A loop phenylalanine of the alphaproteobacterial nicotinamide-nucleotide amidohydrolase PncC stands out at this binding site, where framework and CDR residues of a 120-residue nanobody gather around it. All structures and binding outcomes here come from computation, not experiment.

Target sequence: MNVTDLLDEAKRLGVMIATAESCTGGMVAAALTDIPGSSAVVERSFVTYTNRAKQEMLGVKPTTLDAVGAVSEEVALEMAEGALAHAPVHLTVSITGIAGPGGSEFKPEGRVCFGLAGSGLPTTTETIEFGALGRDQVRLAARDHALKLLQTGLSRIAENQGG

Starting nanobody: QLQLVETGGGLVKPGGSLRLSCVVSGFRFSLYSMAWVRQAPGKELEWVSDISGRTGKAYYADSVKGRFTISTDNAKNTLYLQMSSLKPEDTAVYYCARERYTGYGNETYWGQGTQVTVSS

Backbone model:
């Protein structure tokens, strides 16, 4: 993934980006902002490591957290839409997962759920089972996948502008 | 009062089948994610499968994928685990479980467990 190309495409389209991170701890935002001039298209990041933070910063519903837990496509959807609603941006990606070491008794190490939300786009979600790769590798894989999702989101926005 | 009661365990030969049931009371589980976990003798708890009550999406450990099926009967407030092609490695106490977010952290709810023994 070439992050410079992703940011150039966002700039060309006039798209501002925010991220909603949990298990990645800000690594997606760090990858984006590592590129000089990224402030032209990267507006902010929400690092919502606790369930309370997801609720307070992004408006994730307590009833959703109670029903399906933080590592779920349902919460990933609410995180991505929450970021879209709480920042002046056009495209958001959310990441919530279990990096390890170990899983919970109810969900395995390496499960990461993603959301992708954008102005005028239906929100999509995805679960990837990265497996027990170890904490560092799960976090890196999740970061890279979130960057791919942002690229997908930009392509969808480009299609809408062309149409 | 929230209660989870597992049944359906027993002794079965390798290659055999069993269906575990978990009858739930005290909440309407059709809105909640539920899980099966197991503990073999002397081992830590191992996640087996979970299902979203909202979407019906099911997830499986690699060790059981293709052999076990998680399902629900919302009218009976019951969670199932259909187990096929059982192996000696599947010998464990099987628990149904749920997490609940309390605003301060997660609380864990467990059944008593049901013993599955796969042996010649």
């Amino acid at each position: 993934m070439n992050v410079t190309d992703l940011l150039d495409e966002a700039k060309r389209l006039g798209v501002m980006i925010a991220t909603a991170e949990s298990c990645t701890g800000g690594m997606v935002a760090a990858a984006l902002t590592d590129i000089p001039g990224s402030s032209a298209v990267v507006e902010r990041s929400f690092v919502t490591y606790t369930n309370r933070a997801k609720q307070e910063m992004l408006g994730v519903k307590p009833t959703t957290l109670d029903a399906v837990g933080a590592v779920s496509e349902e919460v990933a959807l609410e995180m991505a839409e929450g970021a879209l609603a709480h920042a002046p941006v056009h495209l958001t990606v959310s990441i919530t997962g279990i990096a390890g070491p170990g899983g919970s008794e109810f969900k395995p190490e390496g499960r990461v759920c993603f959301g992708l939300a954008g102005s005028g786009l239906p929100t999509t979600t995805e679960t990837i089972e990265f497996g027990a790769l170890g904490r560092d590798q799960v976090r890196l894989a999740a970061r890279d996948h979130a960057l791919k999702l942002l690229q997908t989101g930009l392509s969808r926005i480009a299609e809408n502008q062309g149409g | 009062q929230l209660q989870l009661v597992e049944t359906g365990g027993g002794l079965v030969k390798p290659g055999g089948s069993l269906r575990l049931s978990c009858v739930v009371s005290g909440f309407r589980f059709s809105l909640y994610s539920m899980a099966w976990v197991r503990q073999a003798p002397g081992k830590e708890l191992e996640w087996v499968s979970d299902i979203s009550g909202r979407t019906g999406k099911a997830y499986y450990a690699d060790s059981v994928k293709g052999r076990f099926t998680i399902s629900t009967d919302n009218a009976k407030n019951t969670l199932y685990l259909q187990m096929s092609s059982l192996k000696p490695e599947d010998t464990a106490v099987y628990y149904c479980a749920r997490e609940r977010y309390t605003g301060y952290g997660n609380e864990t709810y467990w059944g008593q467990g049901t013993q599955v023994t796969v042996s010649s």

Numbering is sequential along each chain, not by an antibody scheme. Residues belong to the nanobody unless marked as the target's, and "the parent" is the best design so far.

## Mutant 1: S33W+Y59L

S33 in CDR1 shares a backbone hydrogen bond with target A67 and touches target V68. Y59 in CDR2 lies against target R111 and hydrogen-bonds to target T127. Predicted affinity declines sharply from the parent's. No reliable pose emerges; crowding by tryptophan or loss of the tyrosine contacts could be responsible.

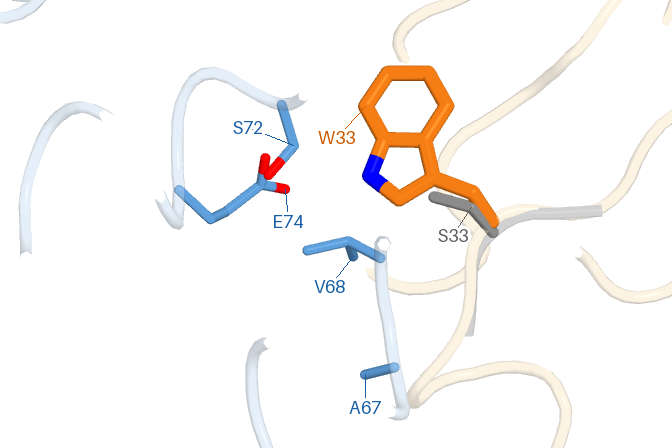
S33W is overlaid on the parent's pose near target A67, V68 and E74, with the old side chain gray, the new one orange and target residues blue. Dashes in these pictures mark polar contacts in a single prediction; only those that persist from model to model count as bonds in the text.

## Mutant 2: T102G+G103E

In CDR3, T102 makes no lasting contact and G103 grazes target R52. If tested, this mutant is expected to come out ahead of the parent, and it is carried forward. G102 and E103 both hydrogen-bond through their backbones to target N51, and E103 also bonds to and rests on target R52. Elsewhere, E99 gains a salt bridge to target K107. Shifting the flexible glycine may let the loop fit the target's main chain.

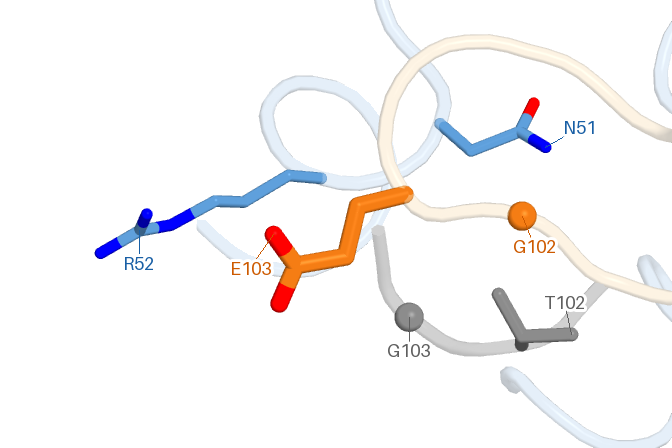
T102G+G103E is shown with target N51 and R52.

## Mutant 3: D50E

D50 in CDR2 forms a salt bridge with target R111. The mutant's modelled affinity appears far lower than the parent's. E50 keeps that bridge and adds one to target K107, while Y59 loses its hydrogen bond to target T127 and R54 leaves target V68. Since the charge is unchanged, the longer side chain may be displacing CDR2.

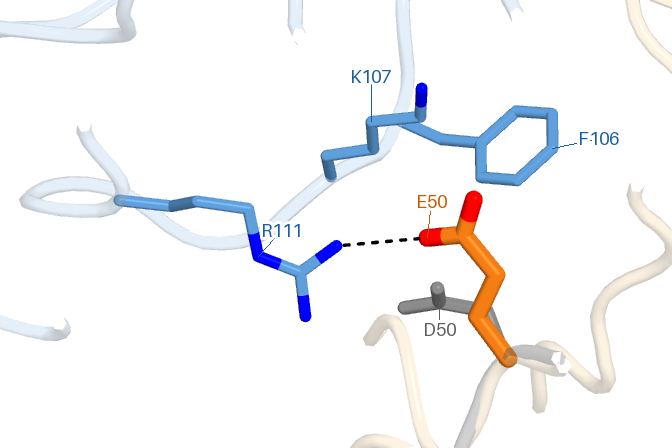
D50E is shown with target F106, K107 and R111.

## Mutant 4: Y32R+Y101V

Y32 in CDR1 contacts target D66 and A67, while Y101 in CDR3 spans target N51, Q55, L65 and D66. There is reason to expect weaker binding than the parent's. R32 forms a salt bridge with target D66, but R98 loses its own. V101 reaches only target L65 and D66, and the neighbouring backbone bonds to target N51 disappear. Valine may be too small to brace the loop, and the arginines may compete.

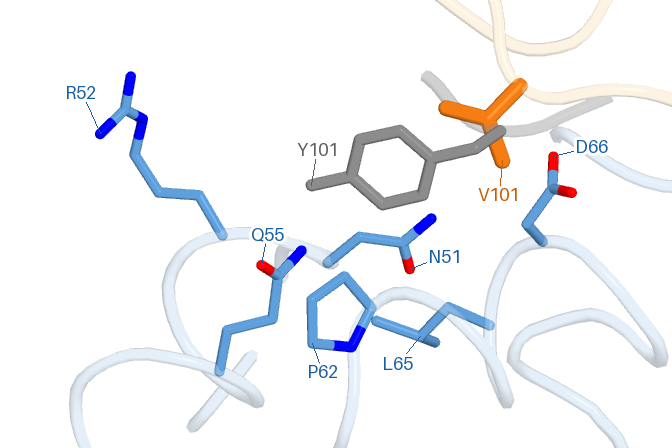
Y101V is shown with target N51, Q55, L65 and D66.

## Mutant 5: K57N+Y59Q

In CDR2, K57 pairs with target E73 and Y59 rests on target R111 and T127. Modelling suggests a large loss of affinity relative to the parent. The nanobody cannot be placed with confidence, perhaps because neutral amides replace both a charge and an aromatic surface.

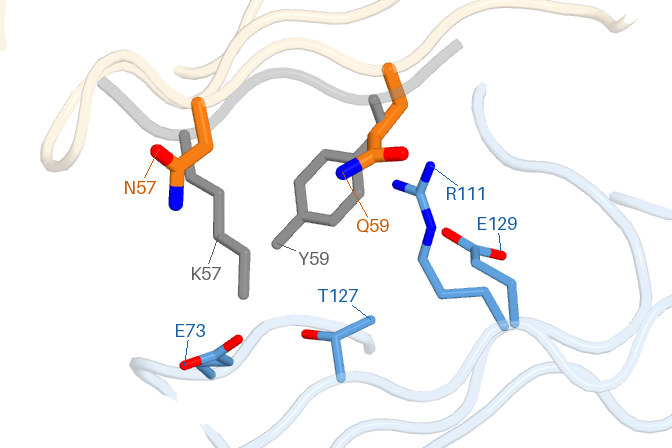
K57N+Y59Q is shown with target E73, R111, T127 and E129.

## Mutant 6: Y59Q+R98W+N106A

Y59 contacts target R111 and T127. In CDR3, R98 pairs with target D66, and N106 hydrogen-bonds to target N51 and L65. These substitutions are predicted to impair binding severely. No dependable pose results; each removes a polar contact, so the blame cannot be assigned.

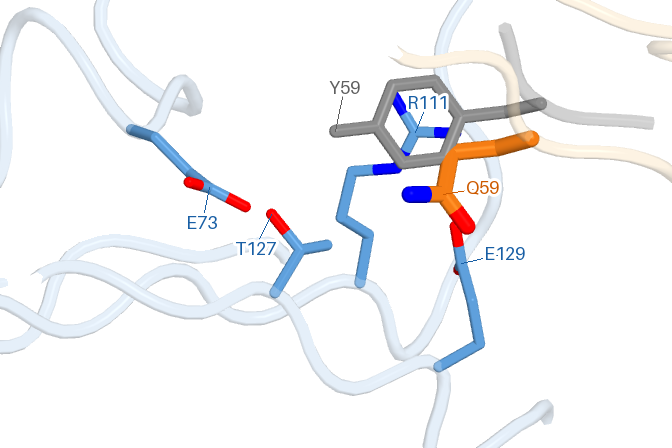
Y59Q is shown with target E73, R111, T127 and E129.

## Mutant 7: R54H

R54 in CDR2 leans on target V68. Computed affinity shows no real departure from that of the parent, which is retained. H54 lies against target E74 instead, apparently an even exchange.

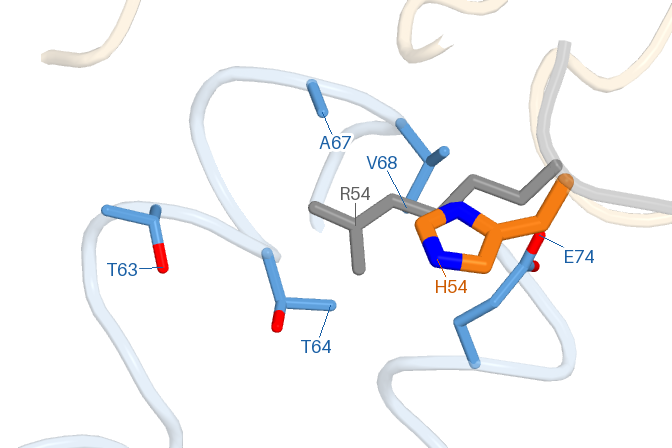
R54H is shown with target T64, V68 and E74.

## Mutant 8: G102T+E103G+G105E

G102 and E103 supply backbone bonds to target N51 and R52, while G105 only brushes target N51. In a test, this mutant would be expected to fall behind the parent. The nanobody's T102 and E105 find no stable partner, and G103 merely skims target Q55 and P62. Undoing mutant 2 likely explains the decline, although G105E may contribute.

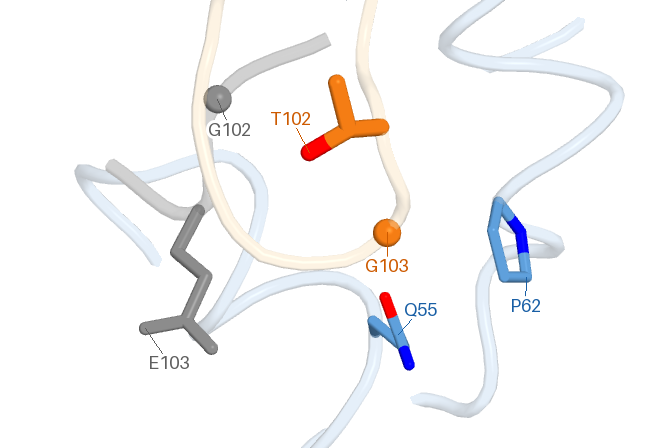
G102T+E103G is shown near target Q55 and P62, with the parent overlaid on the mutant's pose.

## Mutant 9: S52N

S52 in CDR2 hydrogen-bonds to target E74. The mutant's predicted affinity appears higher, and it becomes the parent. N52 keeps the bond, R54 gains a salt bridge to target E74, and framework W47 settles against target F106, although Y59 loses its hydrogen bond to target T127. The longer amide may hold CDR2 at a better spacing.

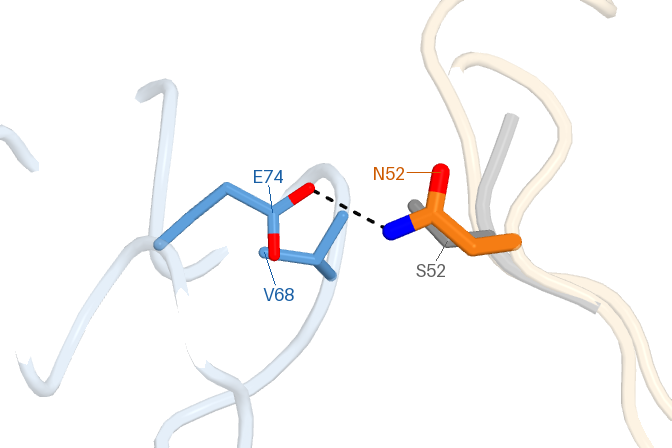
S52N is shown with target V68 and E74.

## Mutant 10: M34W+E99L

M34 in CDR1 hardly reaches target F106, whereas E99 in CDR3 lies against it and pairs with target K107. Binding can be expected to be much weaker than the parent's. No convincing complex forms. Leucine cannot make the salt bridge, and tryptophan may disturb the fold at a position that usually faces inward.

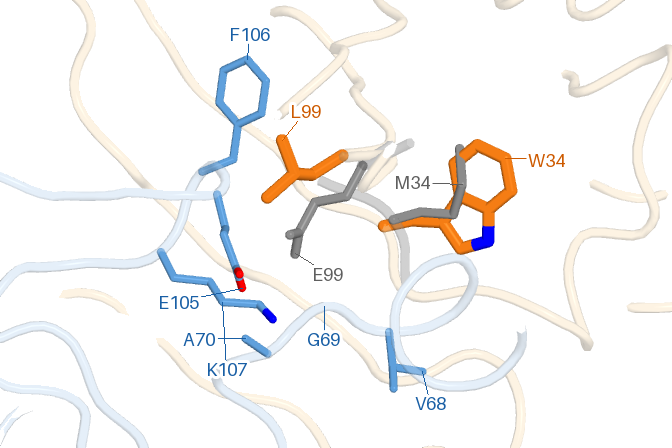
M34W+E99L is shown with target V68, F106 and K107.

## Mutant 11: L31W+Y101K

L31 in CDR1 grazes target A67 and V68. Y101 covers target N51, L65 and D66 and hydrogen-bonds to target Q55. Modelling suggests that the nanobody loses much of the parent's affinity. W31 remains marginal. K101 touches target P62, L65 and D66 and keeps its backbone bond, but leaves target N51 and Q55. As with valine, the missing aromatic ring is a plausible cause, though it is not isolated.

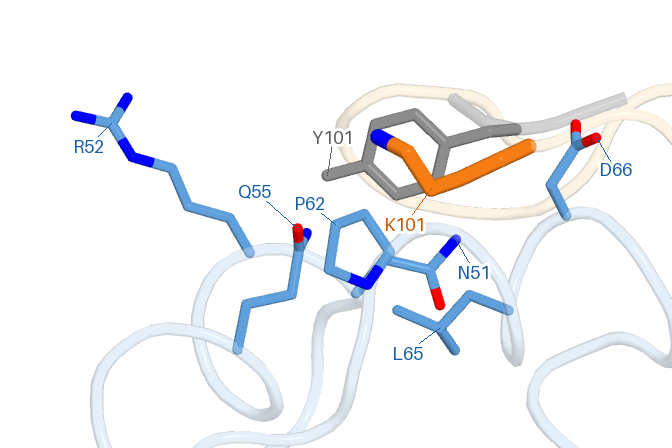
Y101K is shown with target N51, Q55, P62, L65 and D66.

## Mutant 12: Y32F+S33T+Y104F

Y32 rests on target D66 and A67, S33 engages target A67 and V68, and Y104 in CDR3 touches target T50. By prediction, these substitutions probably make little difference to binding, and the parent stays. Those contacts persist, and T33 also reaches target F106. Similar shapes seem to preserve the fit.

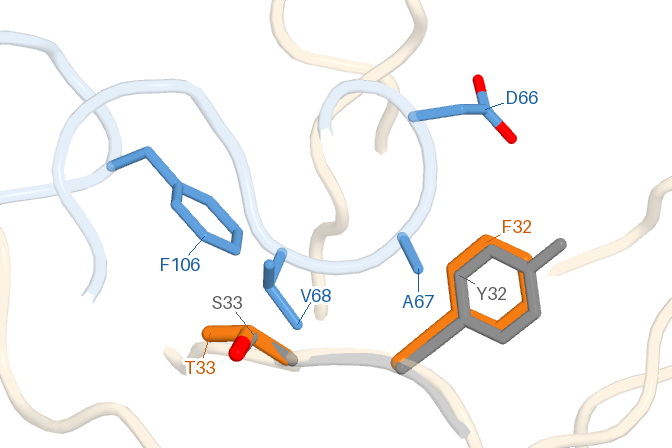
Y32F+S33T is shown with target D66, A67, V68 and F106.

## Mutant 13: F29V+R100K+T108A

F29 in CDR1 has no persistent target contact. In CDR3, R100 skims target D66, and T108 skims target E105 and F106. Computed affinity improves over the parent's, and all three substitutions are carried forward. A108 now packs against target F106, while V29 and K100 remain peripheral. The smaller alanine may let the ring sit closer, but indirect effects of the other two cannot be excluded.

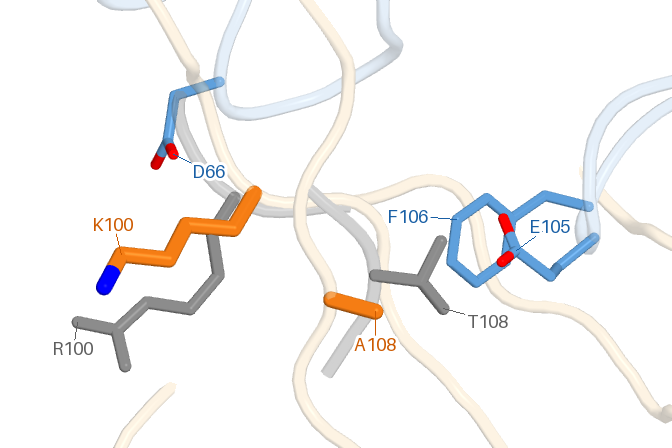
R100K+T108A is shown with target D66, E105 and F106.

## Mutant 14: D50Y+N52Y+Y59W

In CDR2, D50 pairs with target R111, N52 bonds to target E74, and Y59 covers target R111, T127 and E129. If tested, the mutant is predicted to finish far behind the parent. It has no trustworthy pose, possibly because the larger aromatics crowd the surface while removing polar pairings.

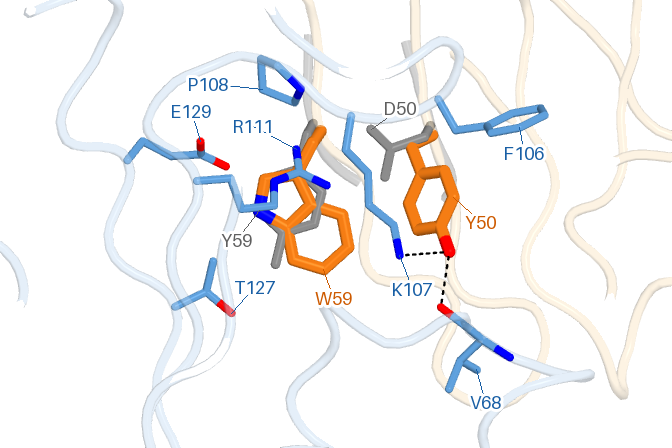
D50Y+Y59W is shown with target K107, R111, T127 and E129.

## Mutant 15: Y59E+G102Q+E107I

Y59 lies on target R111, T127 and E129. In CDR3, G102 bonds to target N51 and E107 brushes target F106. Modelled affinity seems far below the parent's. No pose is secure enough to show why, but E59 could repel target E129, and glutamine could restrict the bend that glycine allows.

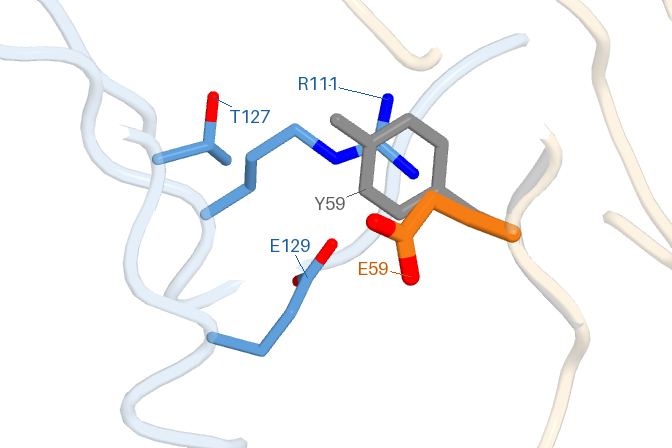
Y59E is overlaid on the parent's pose beside target R111, T127 and E129.

## Mutant 16: Y32F

Y32 in CDR1 sits against target D66 and A67. There is reason to expect binding neither stronger nor weaker, so the parent is kept. F32 makes the same contacts, suggesting, in line with mutant 12, that the hydroxyl is dispensable.

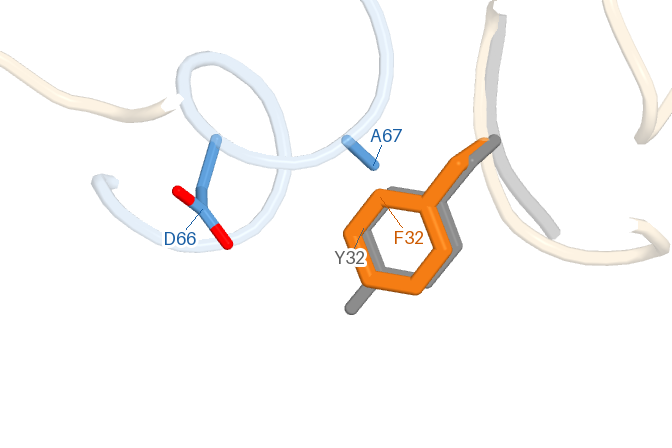
Y32F is shown with target D66 and A67.

## The resulting design

The best design is mutant 13, which carries F29V+S52N+R100K+T102G+G103E+T108A. Its interface is confidently modelled, and its predicted binding is far better than the starting nanobody's.

Final sequence: QLQLVETGGGLVKPGGSLRLSCVVSGFRVSLYSMAWVRQAPGKELEWVSDINGRTGKAYYADSVKGRFTISTDNAKNTLYLQMSSLKPEDTAVYYCAREKYGEYGNEAYWGQGTQVTVSS

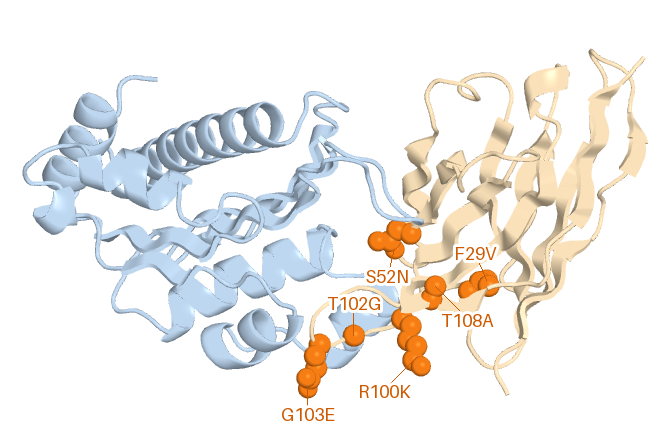
The whole final complex shows the target in pale blue and the nanobody in pale orange, with side chains that differ from the start as orange spheres.

## What the target wants from a binder

The predictions favor enclosing target F106 with small residues (A35, A97, A108), framework tryptophans (W47, W110) and E99, which also pairs with target K107. Of these, only positions 99 and 108 are varied, and neither alone.

In CDR2, they favor a short acid at 50 for target R111, asparagine over serine at 52 for target E74, a positive charge at 57 for target E73, and tyrosine at 59 across the target's strands. Every mutant lacking Y59 fares far worse, though each carries other substitutions.

Along the target's helices, the preferred design pairs R98 with target D66, spreads the Y101 ring from target N51 to D66, and bonds the backbone of G102 and E103 to target N51 and R52. Position 32 accepts tyrosine or phenylalanine, 33 serine or threonine, and 54 arginine or histidine.

The predictions argue against lengthening D50, even for an extra salt bridge. They also disfavor combinations that add bulky aromatics at 33, 34, 50 or 52, replace Y59 or Y101, or remove the charges at 57, 98 or 99.